A methionine exposed on a helix marks this site on a nucleotidyltransferase domain-containing protein from Bacteroidales. Aliphatic and acidic residues surround it, and the nearby strands and loops carry a cluster of aspartates.

Target sequence: MSTGLSELHVNILKTLCRHYPEIESIVLFCSRAKGCAKQGSDIDIAIKGAHVSLDTIMHLCSELEESTLPFFVDVLHYDTIKNHALQEHIGNVGITL

Starting minibinder, 86 residues: DVIDRIVEAFKEVLEEYLKKGELSKDRDELREFIRKKIVALFDEKAERLAMLAYKFLRLFIFNVSFDNPEEFIEKMRKRLEEFEKR

Modelled complex:
């Protein structure tokens, strides 16, 4: 399916992530099924960037909680995902914003 | 205080995860578990703190390679305190 996000919501995500120059890209993914977004209002994003720190991700999470997005947004750091199968899944089916 | 309650909820879930290598709770159950620790306060800030801690829990489970979860917990507490002050 499409992302399920409006241009407005995508722009909010991009704007927040641009506060952190070490973030190279944002990948939207569905954590369970290829091409299926049946997780209600949850959004999963994986942040790409070799120099992205834990502190950067934690600050981004704080900004997402204060944002006007009408979704729960879960954030992972793509480059350091421990579960190799999950990382491959995101790489295969994720949508780069 | 609210952050102490949230940190204790985080620790409880984390101990189960480290012991089993997996979570028994799905996303909705996990968020609800953390929310219940602050149920006596119908406070929007407390709700946001709980949801932020939930995001940090997922970050630990999927990304963090720390062998010492206490270091992660201290970083989380610091971020929660910063968020609360806003």
């Amino acid at each position: 399916m499409s992302t399920g996000l409006s241009e407005l919501h995508v722009n909010i995500l991009k704007t927040l992530c641009r506060h952190y120059p070490e973030i190279e890209s944002i990948v939207l993914f569905c954590s369970r099924a290829k091409g299926c977004a049946k997780q209600g209002s949850d959004i999963d994003i994986a942040i790409k960037g070799a120099h992205v720190s834990l502190d950067t991700i934690m600050h981004l999470c704080s900004e997402l909680e204060e944002s006007t997005l009408p979704f729960f947004v879960d954030v992972l750091h793509y480059d350091t995902i421990k579960n190799h199968a999950l990382q491959e899944h995101i790489g295969n089916v994720g949508i780069t914003l | 205080d609210v952050i102490d309650r949230i940190v204790e909820a985080f620790k409880e879930v984390l101990e189960e995860y480290l012991k089993k290598g997996e979570l028994s709770k799905d996303r909705d159950e996990l968020r609800e578990f953390i929310r219940k620790k602050i149920v006596a306060l119908f406070d929007e800030k407390a709700e946001r703190l709980a949801m932020l801690a939930y995001k940090f829990l997922r970050l630990f489970i999927f990304n963090v390679s720390f062998d010492n979860p206490e270091e992660f917990i201290e970083k989380m507490r610091k971020r929660l305190e910063e968020f609360e002050k806003r």

That methionine, target M58, meets binder helices 3 and 4. Helix 3 also reaches the target loop around K82, while helix 2 faces target D42, D44 and D74. All structures and binding effects here are computed rather than measured, and may be mistaken. Each trial mutates the best binder so far, called the incumbent.

Trial 1 pairs F56->W with R86->E and is inferior by the score. In the incumbent, binder F56 rests against target M58 and C61, and binder R86 forms a salt bridge with target E66. The mutant cannot be placed reliably, so crowding by the indole and repulsion between glutamates are only possible explanations.

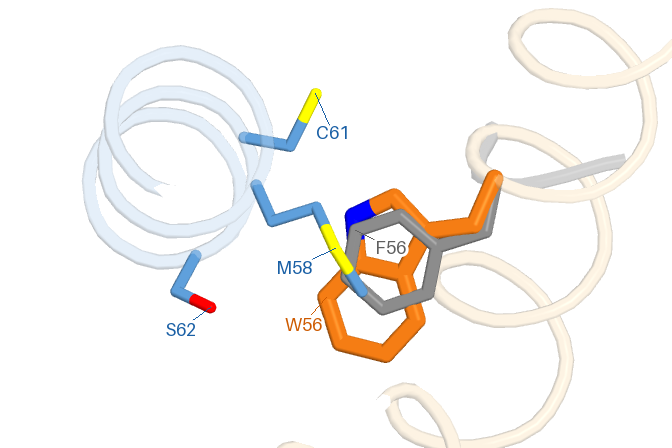
Binder F56->W, with the old side chain gray, the new one orange, and target M58, C61 and S62 blue. These views use one predicted model apiece and draw its polar contacts as dashes; the description keeps to bonds found in a majority of the models.

Trial 2, F56->Y, leaves predicted binding about the same. The tyrosine stays against target M58 and hydrogen-bonds to its backbone, but gives up target C61. Contacts elsewhere are both gained and lost, and the incumbent keeps its phenylalanine.

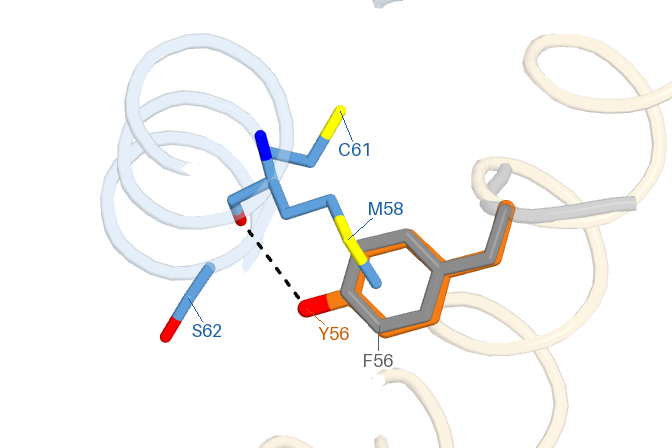
Binder F56->Y beside target M58, C61 and S62.

In trial 3, R27->A is level with the incumbent by the score. Alanine loses a hydrogen bond to target S31 and salt bridges to the aspartate cluster. These polar contacts may do little more than repay the cost of shedding water. The mutation is not kept.

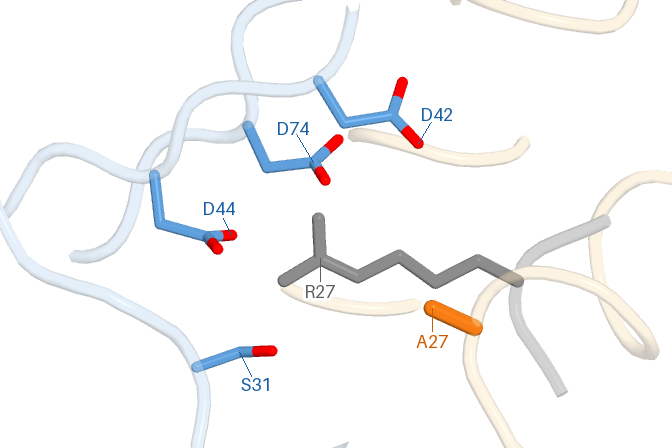
Binder R27->A with target S31, D42, D44 and D74.

Trial 4 makes F62->Y, with no clear change in predicted binding. Either ring lies against target L76 and L86, and the main-chain hydrogen bond to target K82 persists. The hydroxyl finds no target partner, and the incumbent stands.

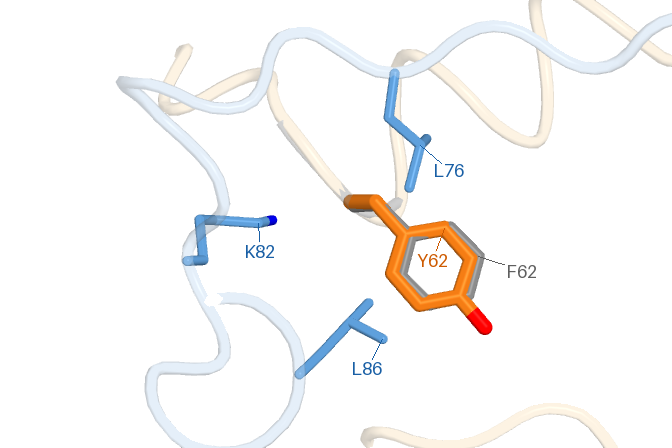
Binder F62->Y near target L76, K82 and L86.

Trial 5, I61->V, is neutral by the score and is not adopted. This position hydrogen-bonds to target K82 through its own backbone, which valine does equally well.

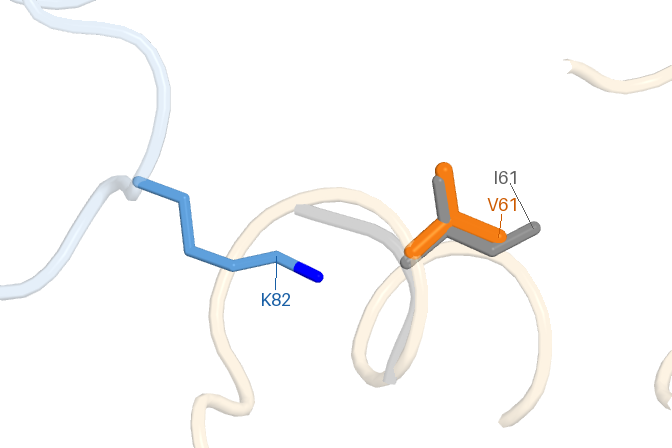
Binder I61->V next to target K82.

In trial 6, L52->H is predicted to diminish binding. The leucine sits against C61, S62 and E65 of the target helix, whereas the histidine variant has no dependable bound arrangement. A polar, flat ring may be a poor substitute for aliphatic packing here.

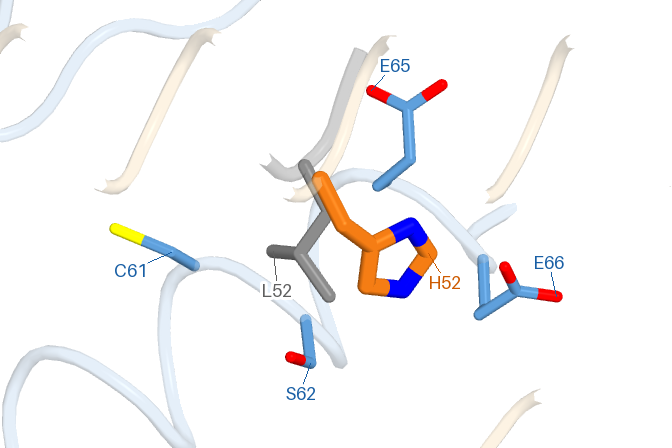
Binder L52->H with target C61, S62, E65 and E66.

Trial 7 combines F66->L with R86->H and roughly ties by the score. The leucine loses hold of target L54, and the histidine only grazes target E66 where arginine made a salt bridge. Both binder loop contacts appear dispensable, but the starting design remains the incumbent.

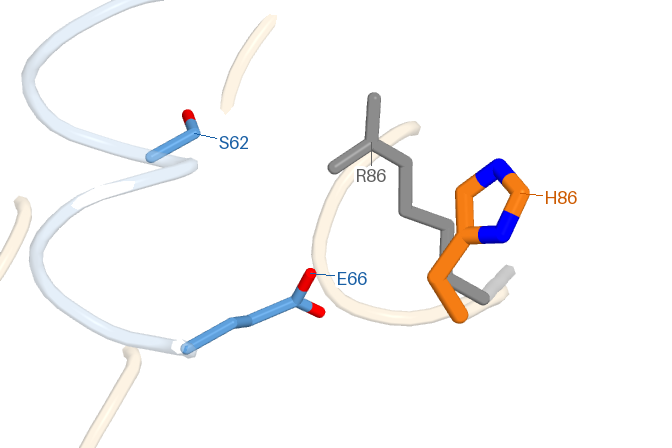
Binder R86->H near target S62 and E66.

Trial 8, R79->Y, is predicted to boost binding. On binder helix 4, tyrosine trades the salt bridge with target D55 for hydrogen bonds to target D55 and H59, still covering target M58 and H59. A rigid ring plausibly suits the methionine and histidine surfaces while its hydroxyl satisfies the polar edge. Binder Y54 loses its hydrogen bond and packing with target D74, yet this design becomes the incumbent.

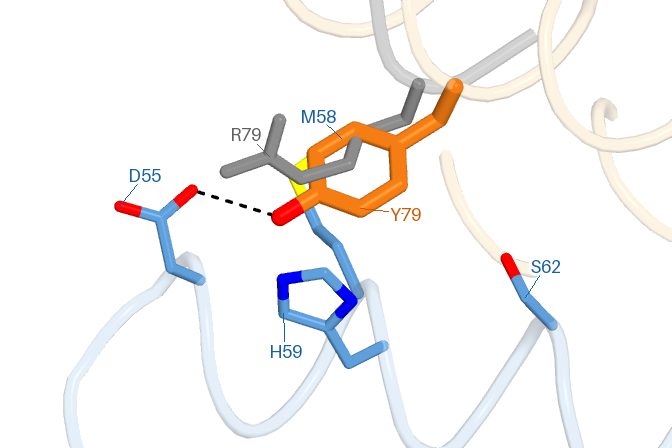
Binder R79->Y with target D55, M58, H59 and S62.

Trial 9, R35->E with L52->V, is inferior by the score. Binder position 35 has no lasting target contact in either form. Valine at 52 touches target E65 but no longer reaches C61 or S62. The lost packing may be responsible, although added negative charge against an acidic target could also matter.

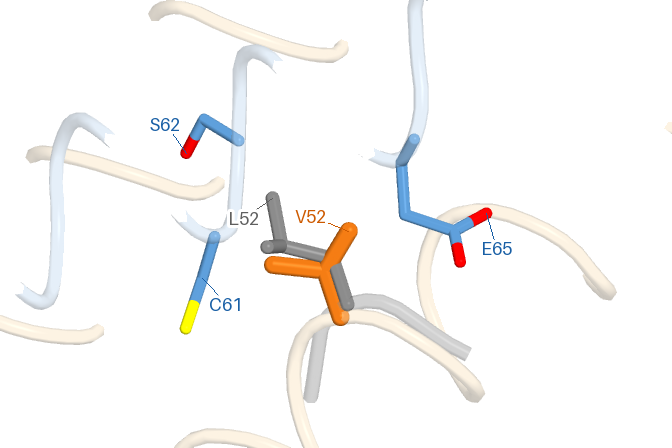
Binder L52->V beside target C61, S62 and E65.

Trial 10 brings together R31->K, Y54->M and F62->M, and is superior by the score. Lysine preserves the salt bridge to target D42 and the contact with target F72. Binder M54 settles against that same phenylalanine, where tyrosine only brushed target D74, and binder M62 retains the contacts with target L76, L86 and K82. Binder R27 also gains packing on target D42 and F72. Better burial of the target ring is a reasonable explanation, but no mutation is tested alone. All three carry forward.

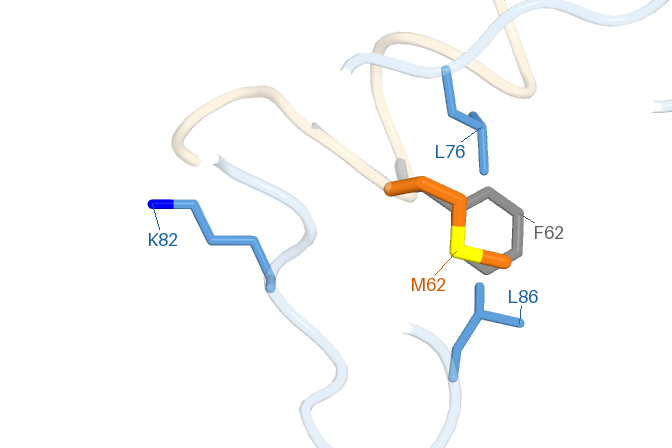
Binder F62->M with target L76, K82 and L86.

In trial 11, M51->N and M62->L together are predicted to diminish binding. Asparagine still touches target F72 and adds a hydrogen bond to target E65, while leucine keeps the partners of binder M62. Binder R27 slips off target F72. Poorer nonpolar cover of that ring may matter, but the contacts offer no clear explanation.

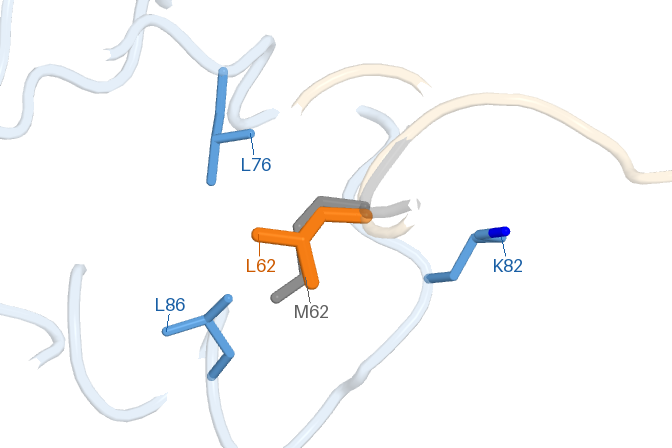
Binder M62->L near target L76, K82 and L86.

Trial 12, F56->E, is far inferior by the score. The ring against target M58 and C61 is gone, and no trustworthy complex emerges. Since tyrosine is tolerated here, the likely problem is placing a carboxylate on a nonpolar patch.

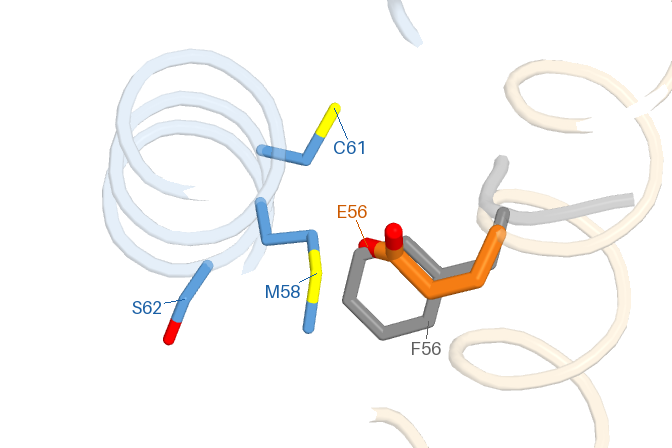
Binder F56->E beside target M58, C61 and S62.

With K31->M, trial 13 leaves predicted binding essentially unchanged. Methionine lets go of target D42 and F72, and binder R27 loses its salt bridges to target D44 and D74. The charge pairs from helix 2 again seem to contribute little. The incumbent retains lysine.

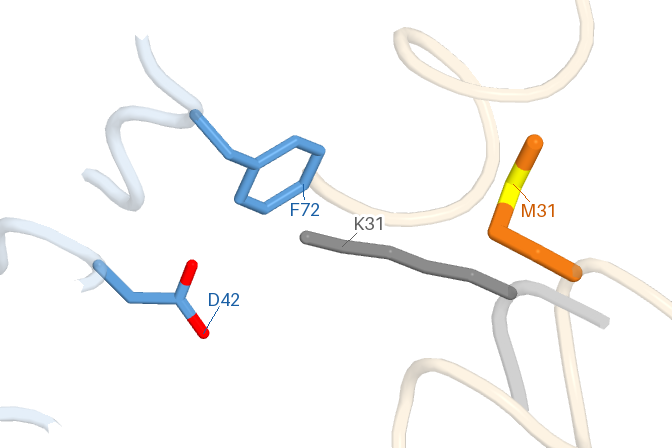
Binder K31->M with target D42 and F72.

Trial 14 introduces L52->I, M62->R and K75->R, which are predicted to diminish binding sharply. Binder I52 misses target C61, and binder R75 keeps the salt bridge to target D55 but leaves target M58. Binder R62 abandons target L86 and pairs with target D44 and D74, while binder R58 loses its own bridge to D44. The new charge pairs apparently cannot offset the lost packing, though the blame cannot be divided among the mutations.

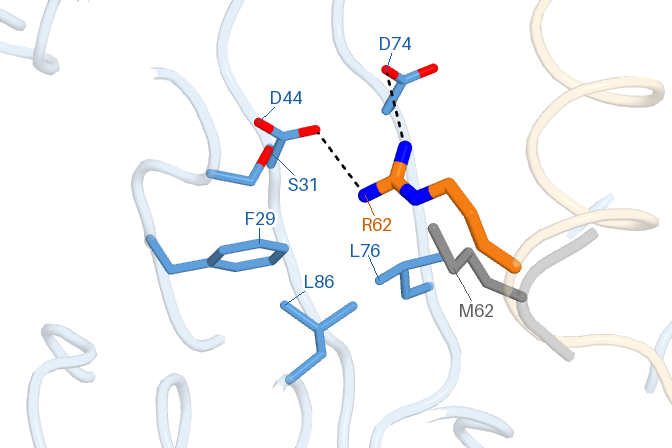
Binder M62->R among target F29, S31, D44, D74, L76 and L86.

Trial 15, R58->N with F83->L, is superior by the score. Asparagine stays against target D74 without the arginine's salt bridges to target D44 and D74. Leucine keeps target E66 but releases S62 and E65, and binder Y79 loses its hydrogen bond to target H59. These losses do not explain the gain, though smaller side chains might relieve strain. Both mutations enter the incumbent.

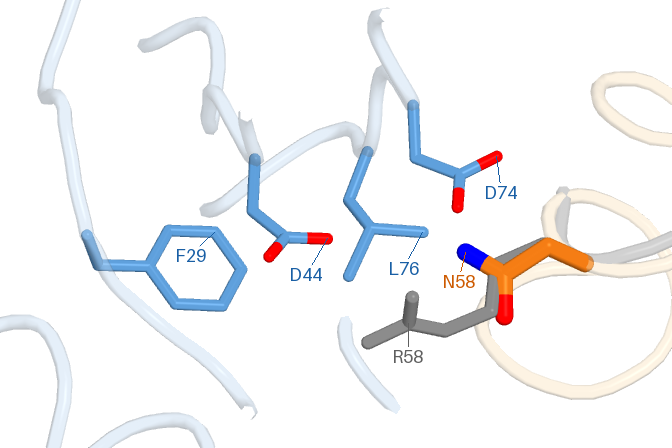
Binder R58->N with target F29, D44, D74 and L76.

Trial 16 makes R27->L, V64->Y and Y79->W, and the score finds it greatly inferior. Leucine disengages from the target aspartates. Binder Y64 contacts target L54, but the backbone hydrogen bond to target K82 disappears. Tryptophan lies on target L54 and M58, without the hydrogen bonds to D55 or the packing on H59. Given the earlier tolerance of R27->A, the other two mutations are likelier causes, but neither is isolated.

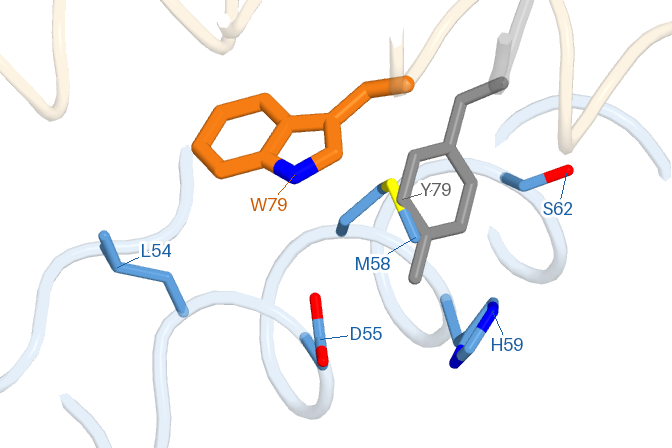
Binder Y79->W among target L54, D55, M58, H59 and S62.

In trial 17, R27->P, E32->D and N63->Q are predicted to diminish binding. Proline touches target R32 in place of the aspartates and F72, and may disturb binder helix 2. Binder position 32 makes no steady contact either way. Glutamine keeps hydrogen bonds to target H77 and T80 and adds packing on target L76 and I81, but loses the bond to the T80 backbone. The cause remains unresolved, and the incumbent stays.

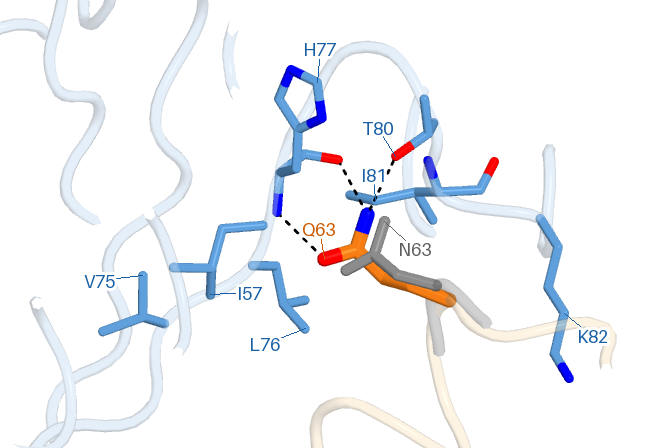
Binder N63->Q with target L76, H77, T80, I81 and their neighbours.

The best design overall comes from trial 15 and carries R31->K, Y54->M, R58->N, F62->M, R79->Y and F83->L. It is far superior to the start by the score, and its interface is predicted with confidence.

Final sequence: DVIDRIVEAFKEVLEEYLKKGELSKDRDELKEFIRKKIVALFDEKAERLAMLAMKFLNLFIMNVSFDNPEEFIEKMRKYLEELEKR

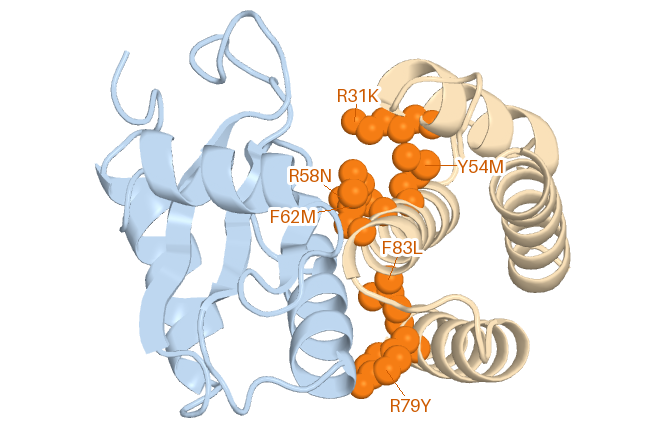
The whole final complex, with the target pale blue, the binder pale orange, and side chains that differ from the start as orange spheres.

The predictions favor a binder that covers the target helix around M58 and C61 with well-fitted, largely nonpolar side chains. That means leucine at binder 52, phenylalanine or tyrosine at 56, and at 79 a tyrosine that both packs and hydrogen-bonds to target D55. R79->Y is the only gain traced to a single mutation. Binder L59, F72 and K75 complete this face around target L54.

Beyond that helix, the favored design places methionines at binder 51 and 54 against target F72, and an uncharged residue at 62, methionine or a phenyl ring, against target L76. Binder N63 hydrogen-bonds to target H77 and T80, while the backbone of binder 61, 62 and 64 holds target K82. The smaller binder residues N58 and L83 are favored as a pair, and salt bridges from binder 27, 31 and 86 each appear optional.

The predictions disfavor glutamate at binder 56 and histidine at 52. With less certainty, because they appear only in combinations, they also disfavor beta-branched residues at 52, tryptophan at 56 or 79, arginine at 62, tyrosine at 64 and proline at 27. Acidic as this site is, modelled binding seems to depend more on preserving its nonpolar packing than on adding salt bridges.